The target is a pentatricopeptide repeat-containing protein from Poales.

Target sequence: MLRFGTQLHARISKNGLYASNTFVCNSFISLYANCGLTDESEQVFHEMPKRDVISWNSVIQGLGQNGCSRKALEIAETALDSNVCNENTFIAILTSCSHAGLVVEGLNYFNLMSQKYGIEPKLDHYICAIDMLGRAGRLQQAYDLLRRMPFAADSVAWSTLLNACLIHKNITEGRSAAREL

Starting nanobody, numbered sequentially along the chain: QVQLQESGGGLVQAGGSLRLSCAASGRTSSITIMGWFRKAPGKEREFVAAIDLKSSSEYYADSVKGRFAFSRDNAKNTVYLQMNSLKPEDTAVYYCVALGEDEHMDGEKEFQSYWGQGTQVTVSS

Co-folded model of the target and the binder:
Amino acid sequence: MLRFGTQLHARISKNGLYASNTFVCNSFISLYANCGLTDESEQVFHEMPKRDVISWNSVIQGLGQNGCSRKALEIAETALDSNVCNENTFIAILTSCSHAGLVVEGLNYFNLMSQKYGIEPKLDHYICAIDMLGRAGRLQQAYDLLRRMPFAADSVAWSTLLNACLIHKNITEGRSAAREL
Amino acid sequence: QVQLQESGGGLVQAGGSLRLSCAASGRTSSITIMGWFRKAPGKEREFVAAIDLKSSSEYYADSVKGRFAFSRDNAKNTVYLQMNSLKPEDTAVYYCVALGEDEHMDGEKEFQSYWGQGTQVTVSS
């Protein structure tokens, strides 16, 4: 995958198609990010002549999934200040917060979606928030949110909560076993 | 404290049926949700189904919807999962889970989760 994608990227760059095709650039942002090559992903993003909301969402998500969540949020703030955002921008923001354990920040972005940006949270945004709370061990808050959201919980919502419960059960049991040694 | 006991697993031919049970004992009045997840070798844990004991609302993973169904015996604090039209990909260890909220004397609620030990379901082709 990476070797083929890198060769294709070089051929497209030599032919000059790179700079004129936002879709191609967005694809390379995601390709490099999925391979853990965050510097290369950001370089594509910064060098492309025309960015759309997909460009912004791709680089934000790529940074967040590679452990660069603070940088992802800095770029997200630029997108929000420029009013280049949609529902998927907030998915990228919330998942970045979830991976980094930034619960206070993530809940603030979740509330600002509708209050400041006029974007109503959908089921997927609630699931991201439940996952964020669950990863942080805030199981009561995750459960309360699942019960209060204005959507019927689906299998993803329940699996997200149940997996968080299992993970934190396993952590508790592992600590007890280690103490008995 | 709540304890969960699963039963009803076993070996069955593809297309067959099994009925899993999960009996709760102890302080069962705090339980609000009961459900199942499954773990197959080499796969991630997968949500199967849940029932809200107060509203009787039932939730099913897409992979089992229409084939699996809940029933209950409230007198025995037991939920059942009827599994029909079983496929080899349903082969897994099935774990019962219960979620509840204990109320403290000051009115504060404390979330608790309870887990069974699992029961093996094997579906041969």

All structures and effects on binding described here come from computer prediction, not laboratory measurement.

The first variant combines S55F in CDR2 with K109E in CDR3, and is predicted to bind more tightly than the starting design. The binder's S55 has no stable contact, whereas F55 rests against the target's R147. Residue 109 only grazes the target's Q140 with either charge. Nearby, the binder's D52 gains a hydrogen bond to the target's Y143 as T32 loses one. An aromatic ring lying against arginine is a plausible source of the gain, but the two mutations are not tested separately. Both are kept, and this variant becomes the current lead.

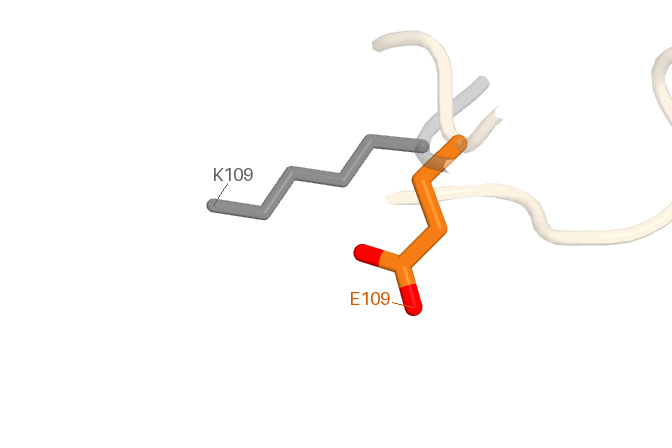
K109E, with the old binder laid onto the new pose and the old side chain in gray and the new in orange; target residues, blue in the close-ups, are too distant to appear here. These views use one predicted model apiece and draw its polar contacts as dashes; the text goes by what most predictions agree on, which may be fewer bonds.

The T32Y variant, altered in CDR1, is modelled as binding about as well as the current lead. Threonine and tyrosine both lie against the target's Y143, and the binder's V97 regains a contact with the target's L162. The larger ring finds no additional partner, which may be why it brings no advantage. T32 stays.

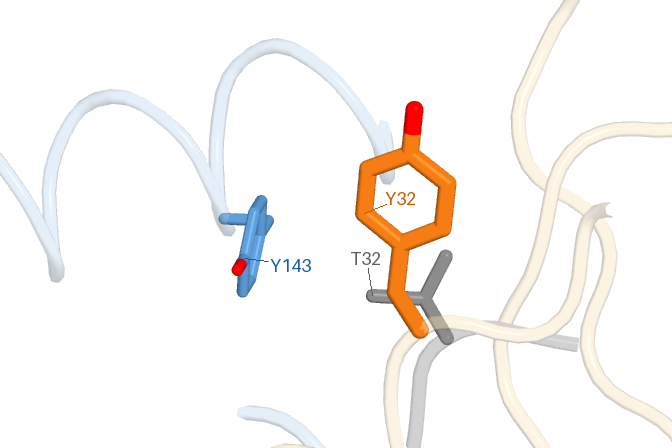
T32Y beside the target's Y143.

According to the model, E101D in CDR3 likely has no effect on binding. The mutation shortens the side chain while preserving its negative charge, and both forms merely brush the target's Q140. So marginal a contact presumably offers little to gain or lose, and E101 is retained.

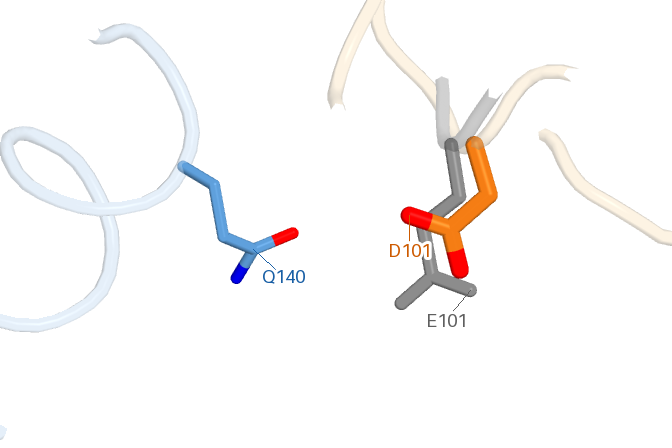
E101D beside the target's Q140.

F55W likely makes the binder neither tighter nor looser than the current lead. Tryptophan lies against the target's R147 just as phenylalanine does. Either flat ring can cover part of an arginine side chain, and the second ring of tryptophan appears to add nothing. The lead keeps F55.

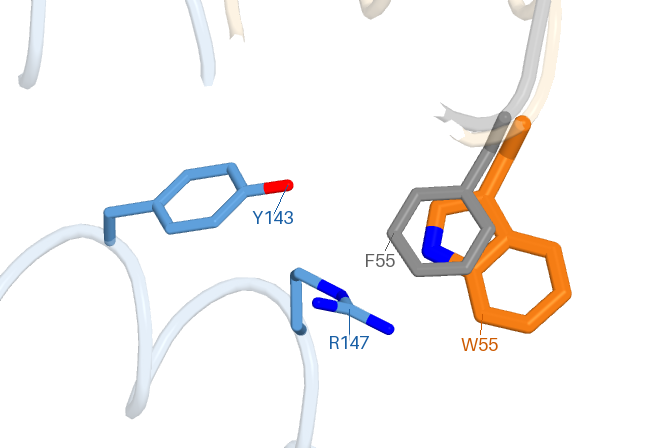
F55W with the target's Y143 and R147.

The M34T variant, changed in CDR1, is a better binder than the current lead in the prediction. Neither methionine nor threonine makes lasting contact with the target, so the contacts do not explain the gain. A smaller, branched residue might alter how the neighboring loop sits, but this is conjecture. M34T is carried forward into the lead.

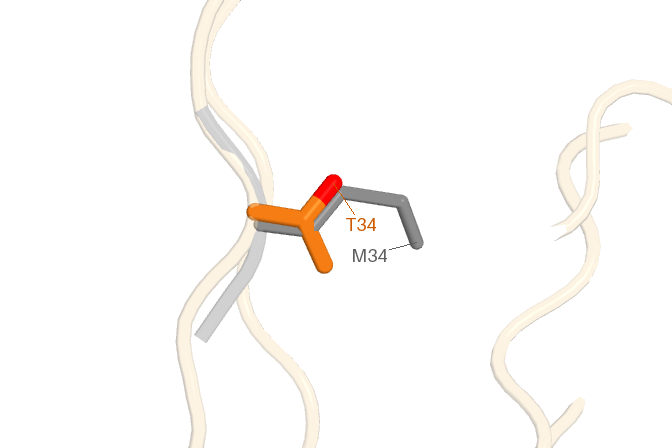
M34T, with no target residue near enough to be drawn.

The model suggests that F111L in CDR3 leaves binding essentially unchanged. Leucine touches the same target residues as phenylalanine: L139, Q140 and Y143. This patch seems to accept a sizeable hydrophobic side chain whether or not it is aromatic. With no advantage to the change, F111 stays.

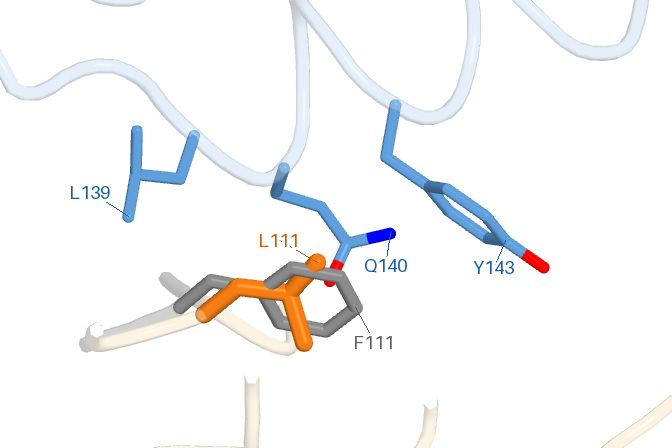
F111L against the target's L139, Q140 and Y143.

I33V in CDR1 is expected to make the binder tighter than the current lead. Valine is one carbon smaller than isoleucine, yet it still meets the target's Y143 and W158. Elsewhere, the binder's W115 loses contact with the target's C165. No new interaction accounts for the improvement, although the smaller hydrophobic group may fit more comfortably against the two aromatic rings. V33 joins F55, E109 and T34 in the lead.

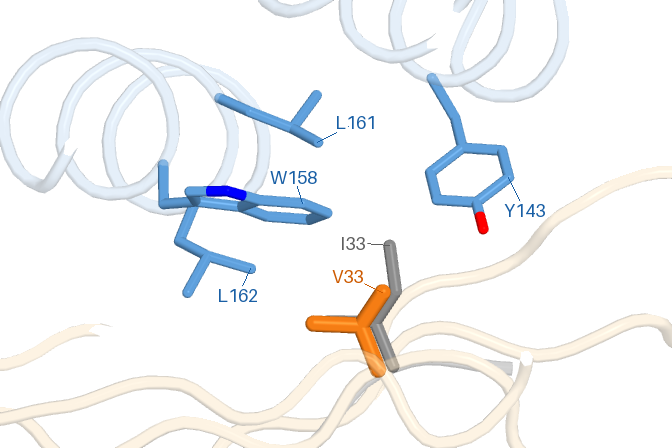
I33V among the target's Y143, W158, L161 and L162.

The L99W variant, altered in CDR3, is predicted to be a much worse binder than the current lead. Leucine contacts the target's L161 and C165, but tryptophan retains only C165. Although the binder's F111 also reaches C165, its T32, F37 and R45 lose their respective contacts with the target's Y143, N163 and L166. Losses this widespread suggest that the bulky, rigid ring keeps the two surfaces from seating together. L99 is retained.

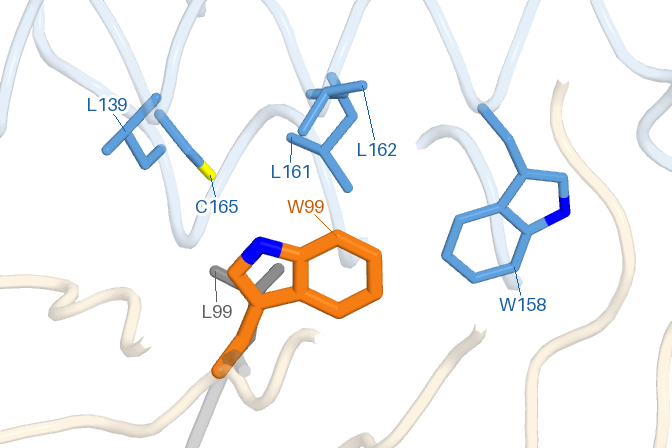
L99W with the target's L139, W158, L161, L162 and C165.

F111L is tried again, now in the lead containing V33, and the model again indicates no real effect on binding. Leucine preserves the contacts with the target's L139, Q140 and Y143. The binder's Y59 loses a hydrogen bond to the target's R147 and gains a contact with D154, at no apparent net cost. The tolerance for leucine thus holds in both backgrounds, and the lead is unchanged.

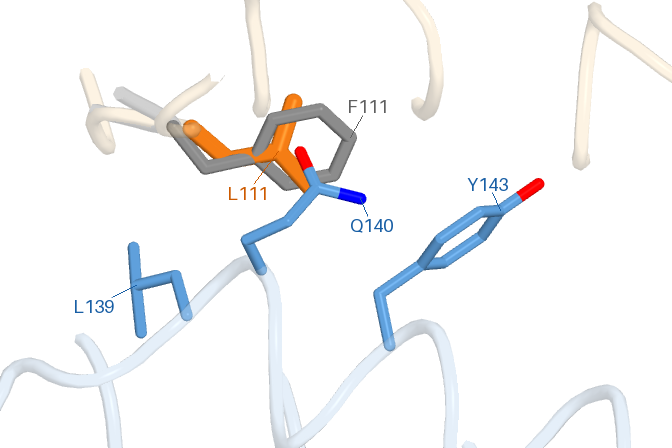
F111L beside the target's L139, Q140 and Y143.

E101P likely leaves the binder neither tighter nor looser than the current lead. Proline gives up the glancing contact with the target's Q140, removes a charge and restricts the backbone. That all this is tolerated, as aspartate is, suggests that the binder's residue 101 contributes little to the interface. The mutation is not adopted.

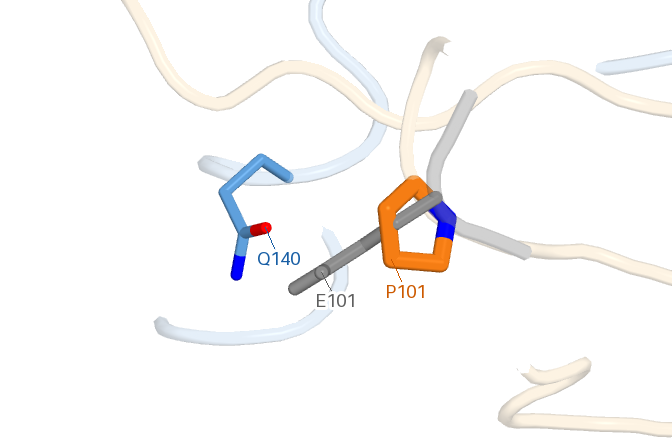
E101P near the target's Q140.

The variant pairing F55L with S113N in CDR3 is modelled as a far worse binder than the current lead. L55 only skims the target's R147, against which phenylalanine rests. N113 keeps serine's contact with the target's C165 and adds L139. Meanwhile, the binder's Y59 loses its hydrogen bond to R147, and V97 parts from the target's L162. Removing the ring at 55 and placing a polar amide against hydrophobic residues could each be costly, and their effects cannot be separated. Neither is kept.

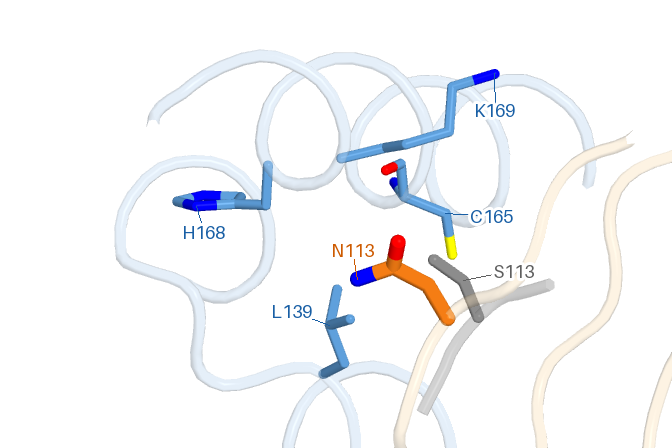
S113N with the target's L139, C165, H168 and K169.

From what the model says, D52S in CDR2 likely diminishes binding severely. In the lead, D52 forms a salt bridge with the target's R147, hydrogen bonds to Y143, and nestles against both Y143 and W158. With serine, the model cannot place the binder reliably, so no new contacts can be described. Serine is shorter and uncharged, and the result suggests that the aspartate anchors the interface. D52 stays.

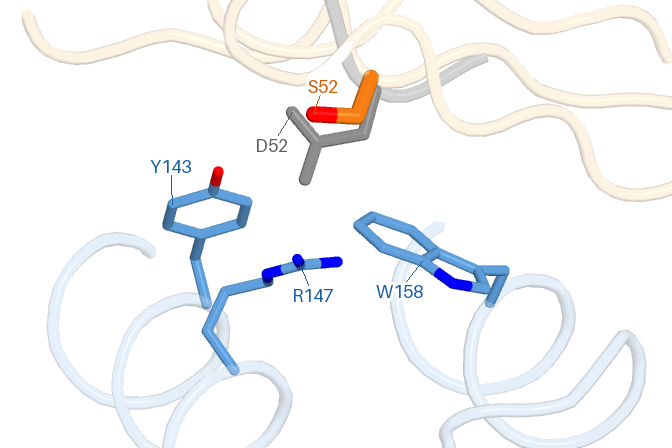
D52S laid onto the earlier design's pose, with the target's Y143, R147 and W158.

K54R in CDR2 is expected to make binding neither tighter nor looser. Lysine and arginine are both long and positively charged, and each makes only slight contact with the target's Y143. Though just two residues from D52, this position appears peripheral, and the lead keeps its lysine.

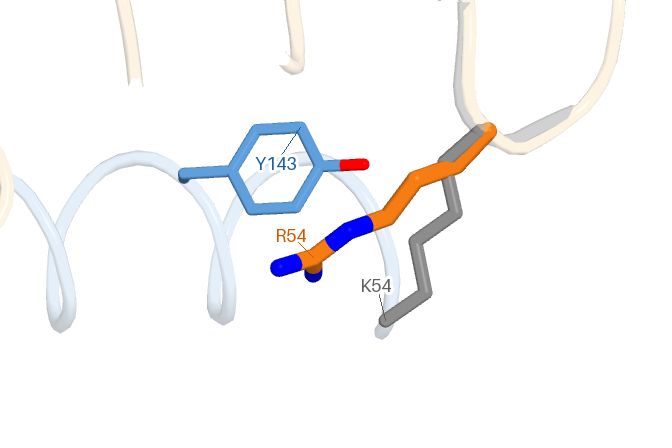
K54R near the target's Y143.

The L99M variant is computed to be about as good a binder as the current lead. Methionine keeps leucine's contacts with the target's L161 and C165 and extends to L139 and Y143. The backbone of the binder's S113 gains a hydrogen bond to the target's K169, while Y59 loses its bond to R147. A flexible hydrophobic chain seems to fit where tryptophan does not, but touching more residues brings no predicted benefit. L99 remains.

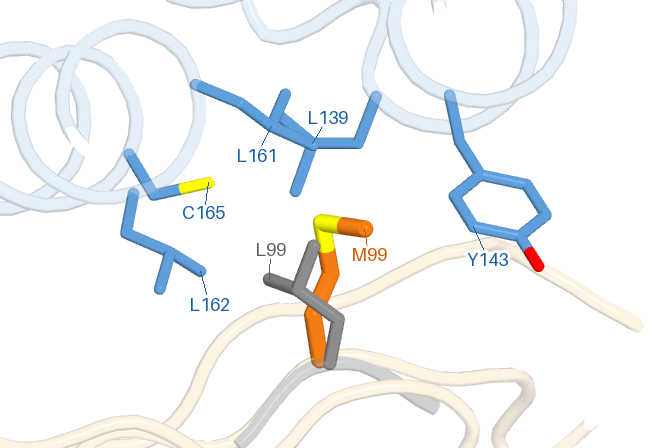
L99M among the target's L139, Y143, L161, L162 and C165.

The model indicates that F55D together with S113F greatly diminishes binding. D55 makes no stable contact, even though its charge could in principle pair with the target's R147. F113 spreads over the target's C165, L166 and K169, where serine touches only C165. The binder shifts, V33 loses contact with the target's Y143, and the hydrogen bond to that tyrosine passes from D52 to T32. The lost ring at 55, the added bulk at 113, or both may be responsible. Both mutations are discarded.

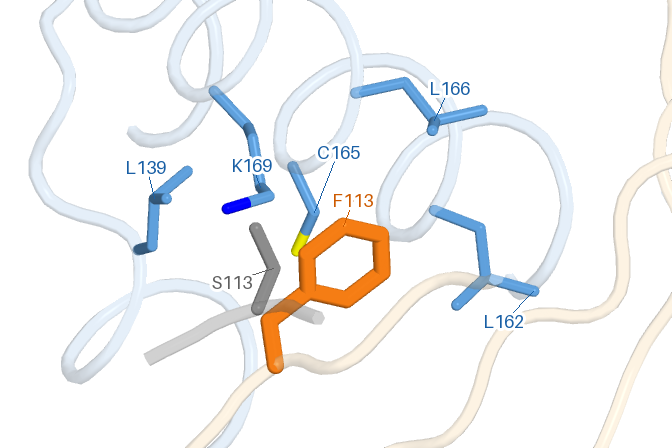
S113F with the target's L139, L162, C165, L166 and K169.

Combining E108D with F111L, both in CDR3, likely makes the binder neither tighter nor looser than the current lead. Residue 108 has no persistent contact as either acid, and L111 once more meets the target's L139, Q140 and Y143. Because F111L alone is neutral in this background, E108D is probably neutral too. The lead takes neither.

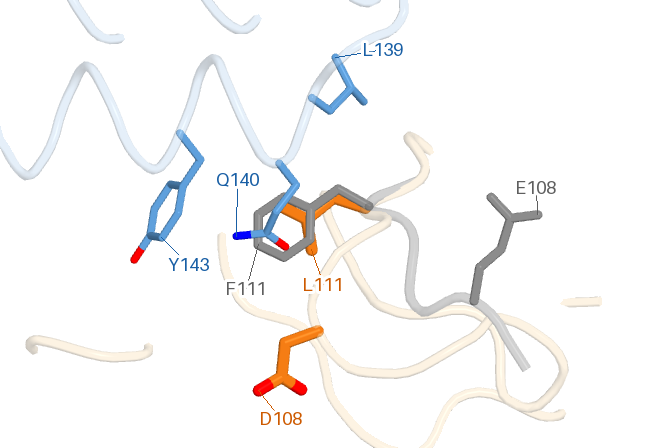
F111L and E108D, with the target's L139, Q140 and Y143.

The variant carrying L99F and S113A is a worse binder than the current lead in the model. F99 adds the target's W158 and L162 to leucine's partners, L161 and C165, while A113 keeps serine's contact with C165. The pose moves, however: the binder's F37 trades the target's N163 for W158 and S159, R45 leaves the target's L166, and the binder's E110 gains a hydrogen bond to the target's H168. A rigid ring at 99 may displace the binder, consistent with L99W, but a contribution from S113A cannot be excluded. Neither is carried forward.

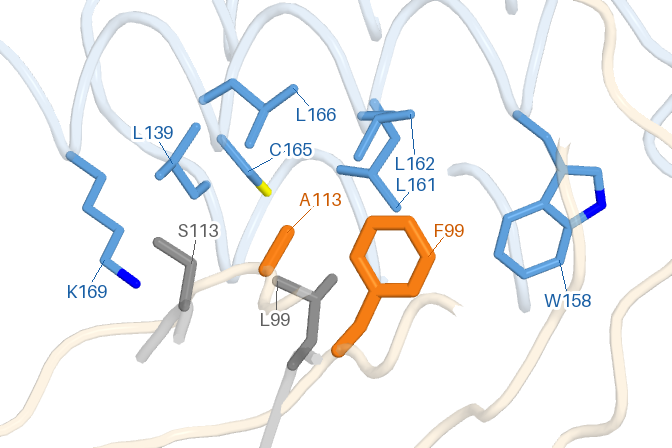
L99F and S113A with the target's L139, W158, L161, L162, C165, L166 and K169.

D52F, according to the model, likely diminishes binding greatly. Phenylalanine can supply neither aspartate's salt bridge to the target's R147 nor its hydrogen bond to Y143, and no dependable binding pose emerges. Since a small polar residue and a large hydrophobic one both fare so poorly, the missing carboxylate is the simplest explanation. D52 is retained.

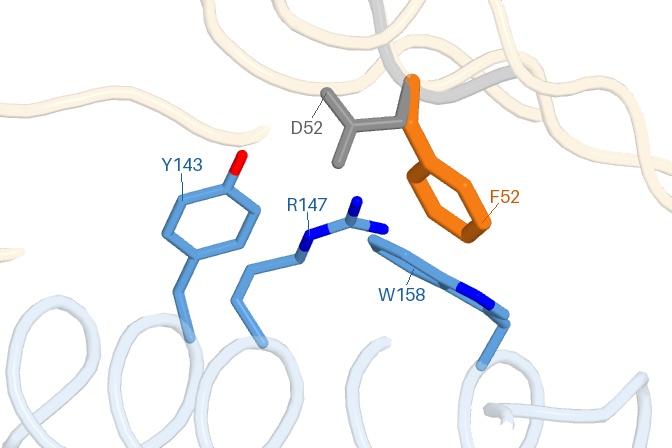
D52F laid onto the earlier design's pose, with the target's Y143, R147 and W158.

The best design overall therefore carries I33V, M34T, S55F and K109E. It is predicted to bind far better than the starting nanobody, although the model is only moderately confident in its interface.

Final sequence: QVQLQESGGGLVQAGGSLRLSCAASGRTSSITVTGWFRKAPGKEREFVAAIDLKFSSEYYADSVKGRFAFSRDNAKNTVYLQMNSLKPEDTAVYYCVALGEDEHMDGEEEFQSYWGQGTQVTVSS

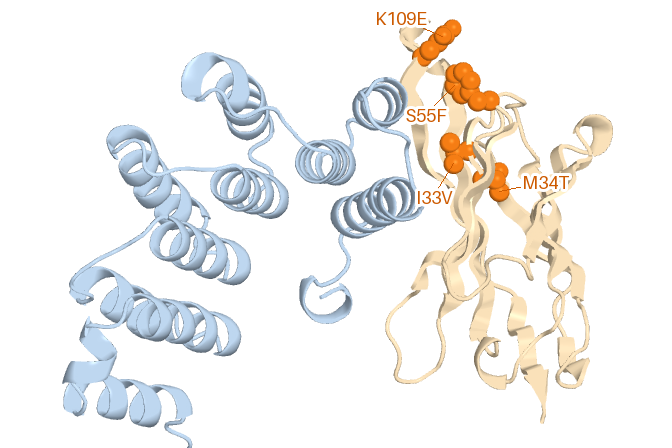
The whole final complex, with the target in pale blue, the binder in pale orange and side chains that differ from the start as orange spheres.

Against this helical target surface, the predictions favor a binder anchored on Y143, R147 and W158. The clearest requirement is aspartate at binder position 52, which touches all three and supplies both a salt bridge and a hydrogen bond. Around it, the model prefers a compact valine at 33 and appears to favor an aromatic ring at 55, though that ring is only ever added or removed alongside another mutation. Threonine is preferred over methionine at 34 for reasons the contacts do not reveal.

The target's adjoining patch of L139, L161, L162 and C165 suits hydrophobic side chains of the right shape: leucine or methionine at binder position 99, and phenylalanine or leucine at 111. The binder's F37, R45, F47, Y59, V97 and W115 complete the interface, but their preferences are untested. Positions 32, 54, 101 and 108 tolerate the substitutions tried without gaining from them.

The predictions argue against removing the carboxylate at 52 or placing a bulky ring at 99. Serine is also the safer choice at 113, since every replacement belongs to a poorer double mutant. Touching more target residues is not in itself rewarded, and the model favors side chains that fit while leaving the surrounding interface in place.